Side-chain recognition between a minibinder and a DUF7716 protein

The starting design was a helical minibinder of 90 residues that rested its first and fourth helices against the target, a DUF7716 domain-containing protein from Myxococcaceae. All structures and effects described here were predicted by computation, not measured, and real binding may differ.

Target sequence: MSEPRFETLGAVLKDIQNRNWLHSLYGATRPPWTADTLCVVLERDTYSEEVPEFARRHSLRDVLSVHQAQGIVENARRQLAEPGVDELVQAFNYYFKKDAFIRFTER

Starting binder sequence: SFANMTEEERAEFKKSKKGISKALMRIVLSKDYTNLPDVVNSIEEFAKKFNLDEFLKKALAIAEKAKEKPELAAELLKHVYQLDDEFKAQ

The predicted pose of the binder on its target:
């Protein structure tokens, strides 16, 4: 297994389509986040109510699944030809707050 | 279509979908497929209740293959997640 590592939200969102859809994003705080907010992409614990050991050791919580983050980025790309990291972060924060996809009404 | 659902129907949809997703995720992560047939029955009831004919057709096709290759429960979970994405895109 690869060693868990902290990454910025911006880096994770730009690479999200290459991540395992069964994994989840863990972080120390609840969104809203910024592009520089640190998080970890981890395989979930097989016991559905528990966080992985790494997350537990670092007081991290499950924030969104990789599948959800992939959907956020795909949705943004359907609306904008080349969404920047700021737009992806905005879409991430909106999804967490509203449980819905953001609409970019103006390009 | 999801657009014509009442608030009560939307809440029941979300609750039922969440329960199915949670049960499937547990099966996928544990690789214990004992309850997969029961979850498939729940998917069928859910799909019929909300008139999800295309979703149901594909879910049953995956479930049939899963009788020989139970690890295809992960494809069933992905199929449920894709429906949720469509619901949230409204």
């Amino acid at each position: 297994m690869s060693e868990p590592r902290f990454e910025t939200l911006g880096a994770v969102l730009k690479d999200i389509q290459n991540r395992n859809w069964l994994h989840s994003l863990y972080g120390a705080t609840r969104p809203p986040w910024t592009a520089d907010t640190l998080c970890v992409v981890l395989e979930r614990d097989t016991y559905s109510e528990e966080v992985p050991e790494f997350a537990r050791r670092h007081s991290l919580r499950d924030v969104l699944s990789v599948h959800q983050a992939q959907g956020i980025v795909e949705n943004a790309r359907r609306q904008l030809a080349e969404p920047g990291v700021d737009e992806l972060v905005q879409a991430f924060n909106y999804y967490f707050k509203k449980d819905a996809f953001i609409r970019f009404t103006e390009r | 279509s999801f657009a014509n659902m009442t608030e009560e129907e939307r809440a029941e949809f979300k609750k039922s979908k969440k329960g199915i997703s949670k049960a499937l995720m547990r099966i996928v992560l544990s690789k214990d497929y004992t309850n997969l047939p029961d979850v498939v029955n729940s998917i069928e009831e859910f799909a019929k209740k909300f008139n999800l004919d295309e979703f149901l057709k594909k879910a049953l096709a995956i479930a049939e293959k899963a009788k020989e290759k139970p690890e295809l429960a992960a494809e069933l979970l992905k199929h449920v997640y894709q429906l949720d994405d469509e619901f949230k895109a409204q």

On binder helix 1, Met25 and Val28 lay against target Leu22, Leu29 met target Arg44 and Thr46, and Lys22 formed a salt bridge with target Glu49. On helix 4, Leu77, Lys78 and Tyr81 gathered around target Trp21, while target His67 touched Tyr81 and shared a hydrogen bond with Asp85. Binder Lys88 lay among target Tyr95, Asp99 and Phe101, hydrogen-bonding to the tyrosine and pairing with the aspartate. Binder Ala89 also touched Phe101. Each mutant was made from the best design so far, called the template, and compared with it.

1. Changing binder Leu77 to Trp was expected to hurt binding greatly. The leucine had rested on target Trp21, and the mutant could not be placed on the target with confidence. The much larger indole ring probably did not fit the space beside the target's own tryptophan.

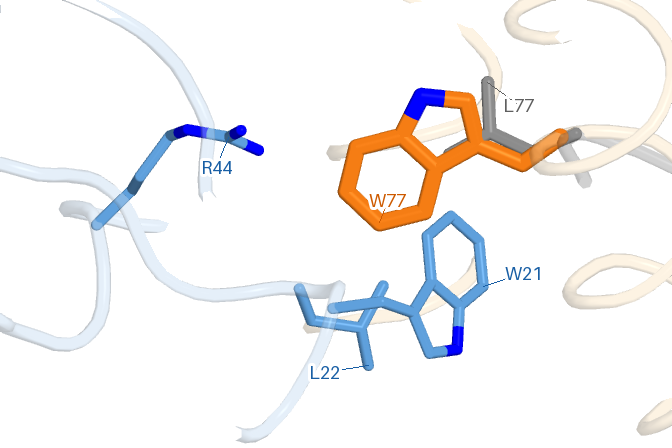
Binder Leu77 to Trp, with the old side chain in gray, the new one in orange, and target Trp21, Leu22 and Arg44 in blue. Only one of the repeated predictions is pictured each time, with dashes for its possible hydrogen bonds; the text follows the consensus of the predictions, so the two can differ.

2. With binder Tyr81 changed to Pro, predicted affinity was far lower. The tyrosine had spanned target Trp21 and His67, and no reliable binding arrangement emerged without it. Proline lacks both the aromatic surface and a backbone amide hydrogen, so it may have disturbed helix 4 as well as removing contacts.

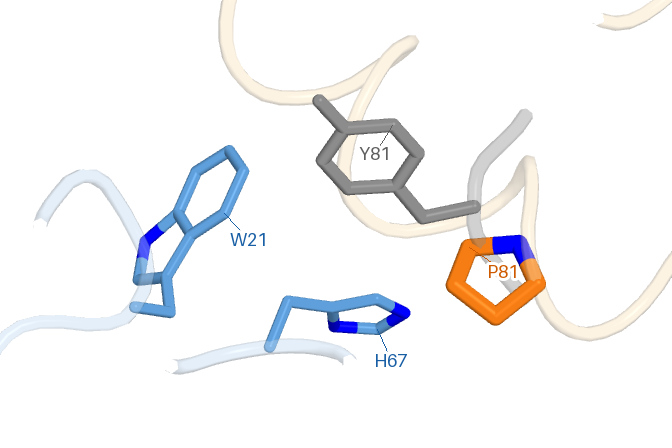
Binder Tyr81 to Pro, with the mutant laid onto the template's pose beside target Trp21 and His67.

3. The binder mutant Met25 to Phe was expected to be a weaker binder. The ring kept methionine's contact with target Leu22 and also reached Arg44 and Thr46. Touching more of the target brought no benefit, perhaps because a flexible chain suited these loops better than a rigid ring.

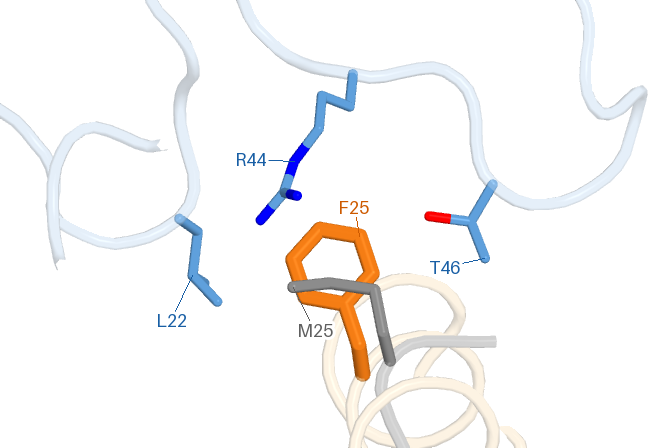
Binder Met25 to Phe, with target Leu22, Arg44 and Thr46.

4. Changing binder Asp85 to Glu left predicted affinity about the same, and the template was retained. The longer acid gave up the hydrogen bond to target His67 and leaned on Phe101. Either the exchange was roughly even or neither contact counted for much.

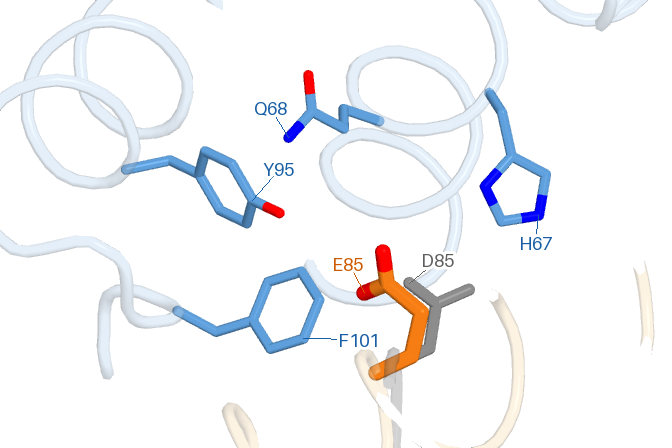
Binder Asp85 to Glu, near target His67, Gln68, Tyr95 and Phe101.

5. For binder Lys88 to Glu, the predicted effect was strongly negative. Lysine had provided the salt bridge to target Asp99 and the hydrogen bond to Tyr95, whereas the mutant's position on the target was uncertain. Reversing the charge probably replaced attraction to Asp99 with repulsion.

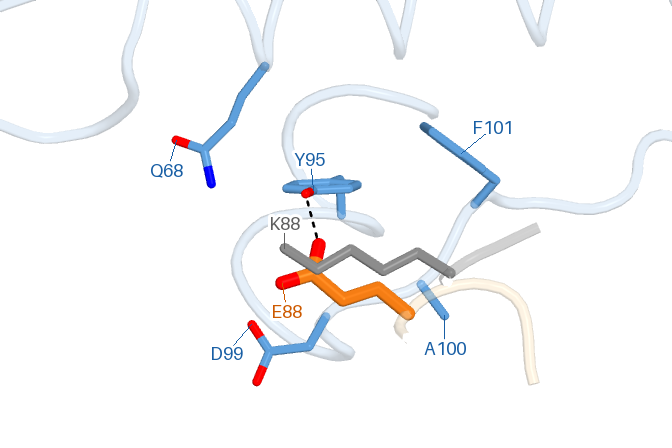
Binder Lys88 to Glu, with target Tyr95, Asp99 and Phe101.

6. Changing binder Leu29 to Trp was expected to give a much weaker binder. Leucine had fitted against target Arg44 and Thr46, but tryptophan yielded no dependable model of the complex. Its bulk may have kept helix 1 from settling against this loop.

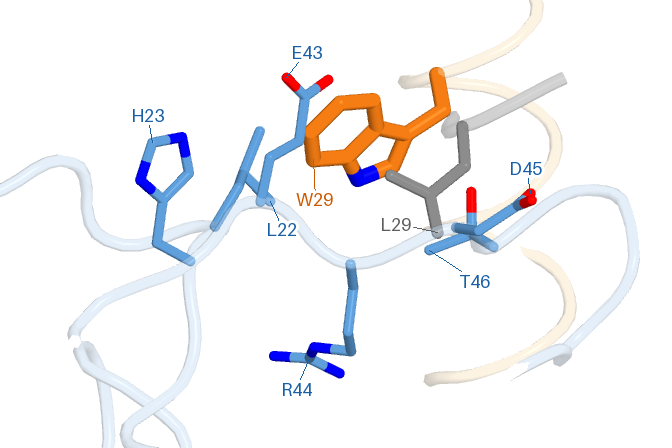
Binder Leu29 to Trp, among target Leu22, His23 and Glu43 through Thr46.

7. Binder Leu29 to Phe lowered predicted affinity sharply. The packing on target Arg44 and Thr46 again gave way to an ill-defined complex. Phenylalanine is smaller than tryptophan and hydrophobic like leucine, which suggested that the site was sensitive to shape and that even a single ring was too much.

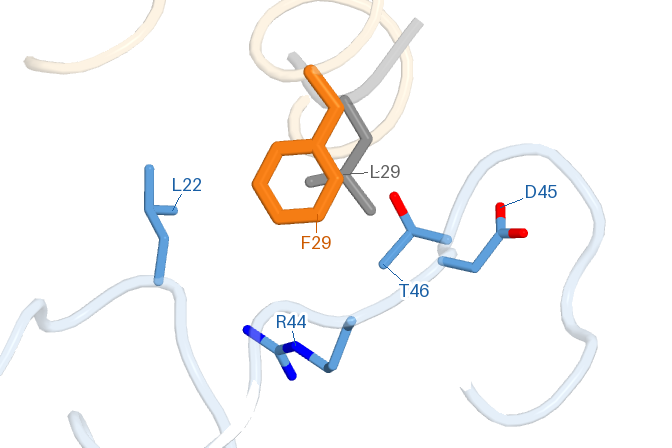
Binder Leu29 to Phe, beside target Leu22, Arg44, Asp45 and Thr46.

8. The change of binder Lys88 to His was expected to hurt severely. Histidine still lay against target Tyr95, Asp99 and Phe101, and it hydrogen-bonded to the side chain and backbone of Asp99. However, the salt bridge and the hydrogen bond to Tyr95 were gone, as was the bond from binder Asp85 to target His67. A shorter, mostly neutral ring apparently could not stand in for a charged amine.

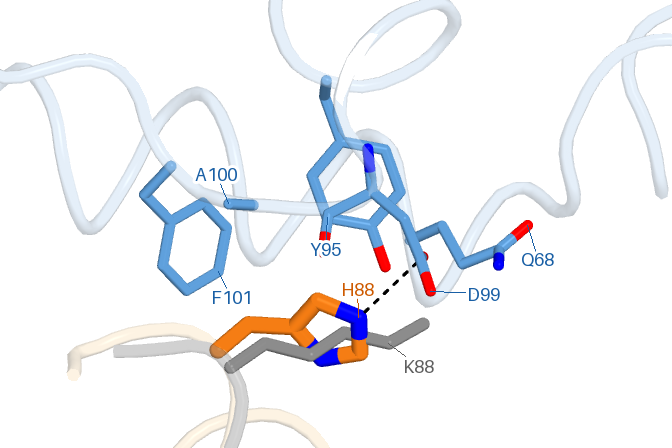
Binder Lys88 to His, near target Tyr95, Asp99 and Phe101.

9. Binder Tyr81 to Arg had a large negative predicted effect. With the ring that had touched target Trp21 and His67 removed, the binder found no convincing placement. Arginine is well tolerated in helices, so this result pointed to a need for the tyrosine's packing itself.

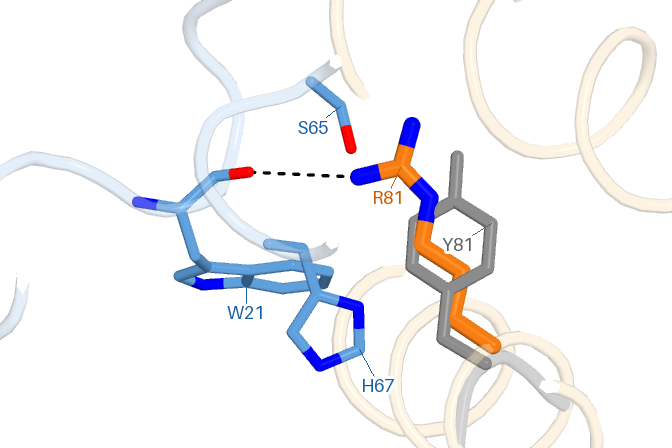
Binder Tyr81 to Arg, with target Trp21, Ser65 and His67.

10. Changing binder Leu60 to Lys was expected to help, and this mutant became the template. Neither residue at this helix 3 position kept up contact with the target, although binder Lys22 now packed against target Glu49. The contacts did not readily explain the gain, which may have come indirectly through the binder's fold or charge.

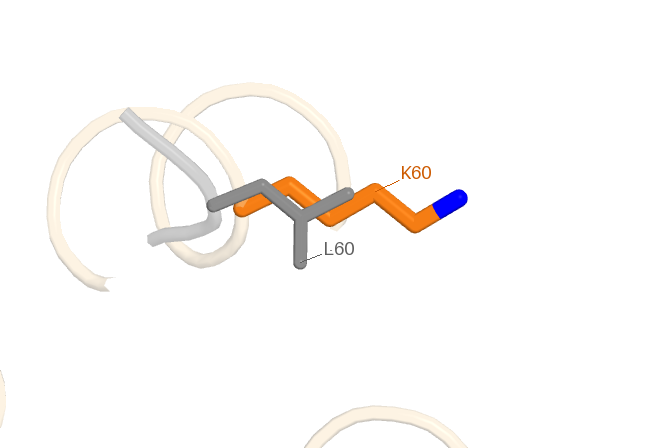
Binder Leu60 to Lys, with no target residue near enough to be drawn.

11. Predicted affinity was much lower for binder Lys88 to Gln. The lysine's links to target Tyr95, Asp99 and Phe101 were replaced by no trustworthy arrangement. Glutamine can donate hydrogen bonds but carries no charge, so losing the salt bridge seemed costly even without repulsion.

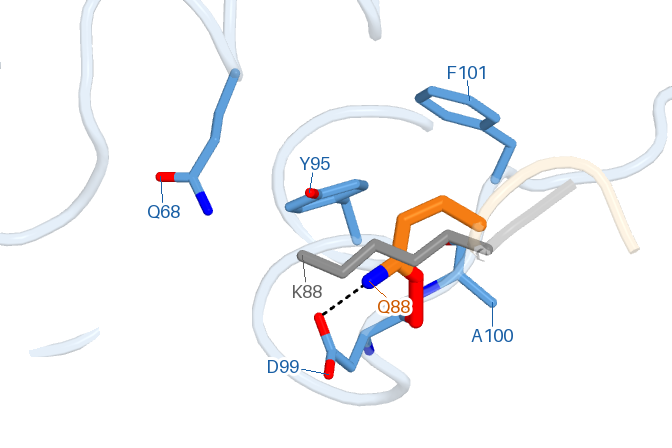
Binder Lys88 to Gln, beside target Tyr95, Asp99 and Phe101.

12. The mutant with binder Lys88 changed to Tyr was expected to be a far weaker binder. Although target Tyr95 and Phe101 offered aromatic neighbours, the complex could not be modelled with confidence. A phenol presumably could not make up for the lost pairing with target Asp99.

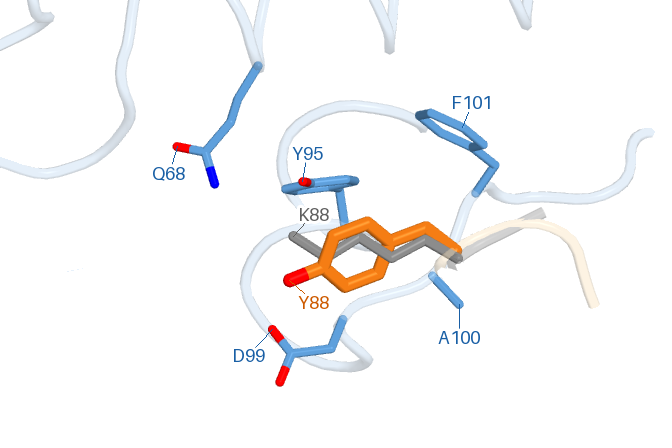
Binder Lys88 to Tyr, among target Tyr95, Asp99 and Phe101.

13. For binder Asp85 to Phe, the predicted effect was positive, and the change joined Lys60 in the template. In the preceding template, the aspartate had simply rested on target Phe101. Phenylalanine kept that contact and extended across Gly71, Glu74, Asn75 and Arg78 of a target helix. Glycine's lack of a side chain probably left room for the ring, with the carbon portions of its polar neighbours supplying a packing surface.

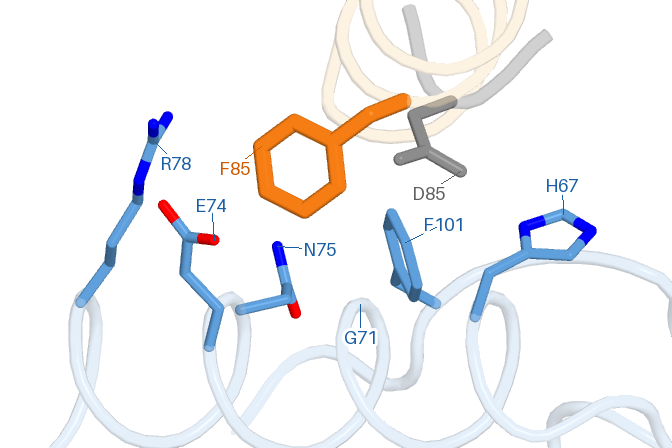
Binder Asp85 to Phe, with target His67, Gly71, Glu74, Asn75, Arg78 and Phe101.

14. Binder Met25 to Ile was expected to hurt. Isoleucine touched target Arg44 in place of Leu22, and binder Phe85 shifted from target Glu74, Asn75 and Arg78 toward His67 and Gln68. Like the earlier ring, a branched side chain seemed a poorer fit here than pliable methionine.

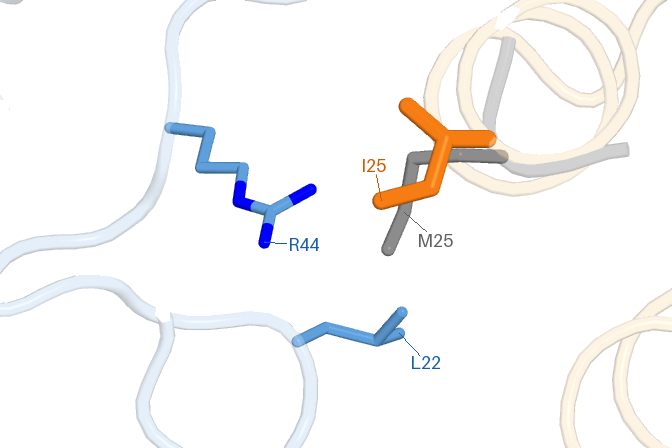
Binder Met25 to Ile, near target Leu22 and Arg44.

15. With binder Gln90 changed to His, predicted affinity was lower. This terminal residue made a backbone hydrogen bond to target Arg103 both before and after, so its own contacts did not explain the loss. Binder Phe85 again traded target Glu74, Asn75 and Arg78 for His67 and Gln68, possibly a less favorable seat.

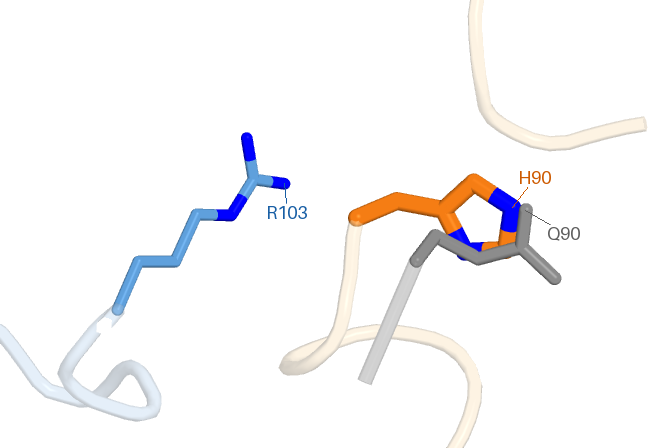
Binder Gln90 to His, beside target Arg103.

16. The predicted effect of binder Leu29 to His was strongly negative. Histidine touched target Thr46 but lost Arg44, and binder Val28 parted from target Leu22. Binder Phe85 exchanged target Glu74 and Asn75 for His67, and a new salt bridge from binder Lys14 to target Asp99 did not compensate. Once more, a ring at position 29 appeared to unsettle the wider interface.

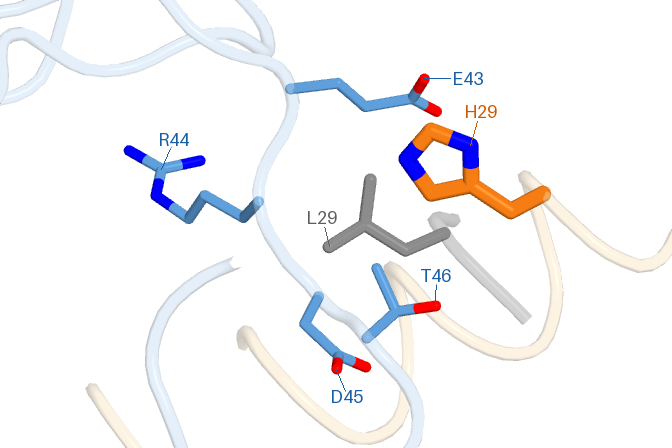
Binder Leu29 to His, with target Glu43, Arg44, Asp45 and Thr46.

17. Changing binder Arg26 to Phe was expected to produce a weaker binder. The arginine had no persistent partner on the target, whereas the ring reached target Tyr47. Binder Phe85, however, left target Glu74, Asn75 and Arg78 for His67 and Gln68. That shift, or the loss of positive charge near an acidic target loop, may have outweighed the new contact.

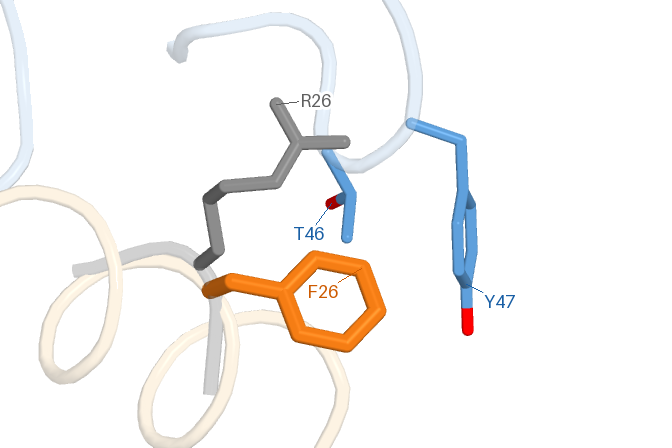
Binder Arg26 to Phe, near target Thr46 and Tyr47.

18. With binder Lys17 changed to Leu, predicted affinity was higher, and the mutant became the template. Neither side chain engaged the target consistently, so the contacts gave no explanation. Leucine may have steadied helix 1 within the binder.

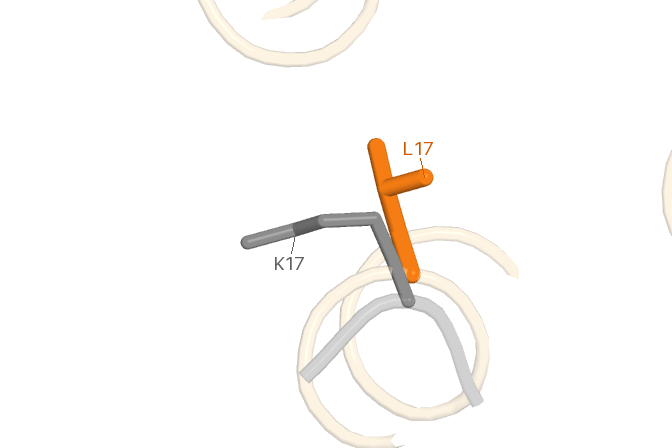
Binder Lys17 to Leu, with no target residue close enough to appear.

The best design carried Leu60 to Lys, Asp85 to Phe and Lys17 to Leu. It was expected to be a much stronger binder than the starting design, and its interface was predicted with confidence.

Final binder sequence: SFANMTEEERAEFKKSLKGISKALMRIVLSKDYTNLPDVVNSIEEFAKKFNLDEFLKKAKAIAEKAKEKPELAAELLKHVYQLDFEFKAQ

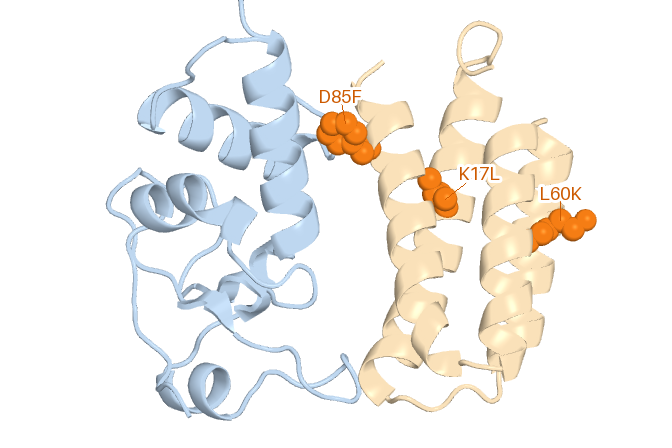
The whole final complex, with the target in pale blue, the binder in pale orange and the side chains that differ from the start as orange spheres.

Taken together, the predictions favored a binder with close packing along two helices and a well-placed positive charge. On helix 4, they favored Leu77 and the aromatic Tyr81 against target Trp21, joined in the final design by Ala74 and Lys78, with Tyr81 also touching target His67. Position 85 did better with phenylalanine than with an acid, the ring finally covering target Gly71, Glu74, Arg78 and Phe101. Position 88 called for lysine, whose long, charged side chain reached target Asp99 and Tyr95.

On helix 1, the predictions favored aliphatic side chains, with flexible Met25 beside Val28 on target Leu22, and Leu29 on target Arg44. A basic binder residue paired with target Glu49, Lys22 at the start and Arg26 at the end. Outside the contact surface, binder Lys60 and Leu17 were preferred for reasons that remained unclear.

The most strongly disfavored changes in the binder were rings at position 29, tryptophan at 77, proline or arginine at 81, and every replacement tried for Lys88. Smaller predicted losses came with phenylalanine or isoleucine at 25, phenylalanine at 26 and histidine at 90, showing that a preserved or added contact did not by itself mean higher predicted affinity.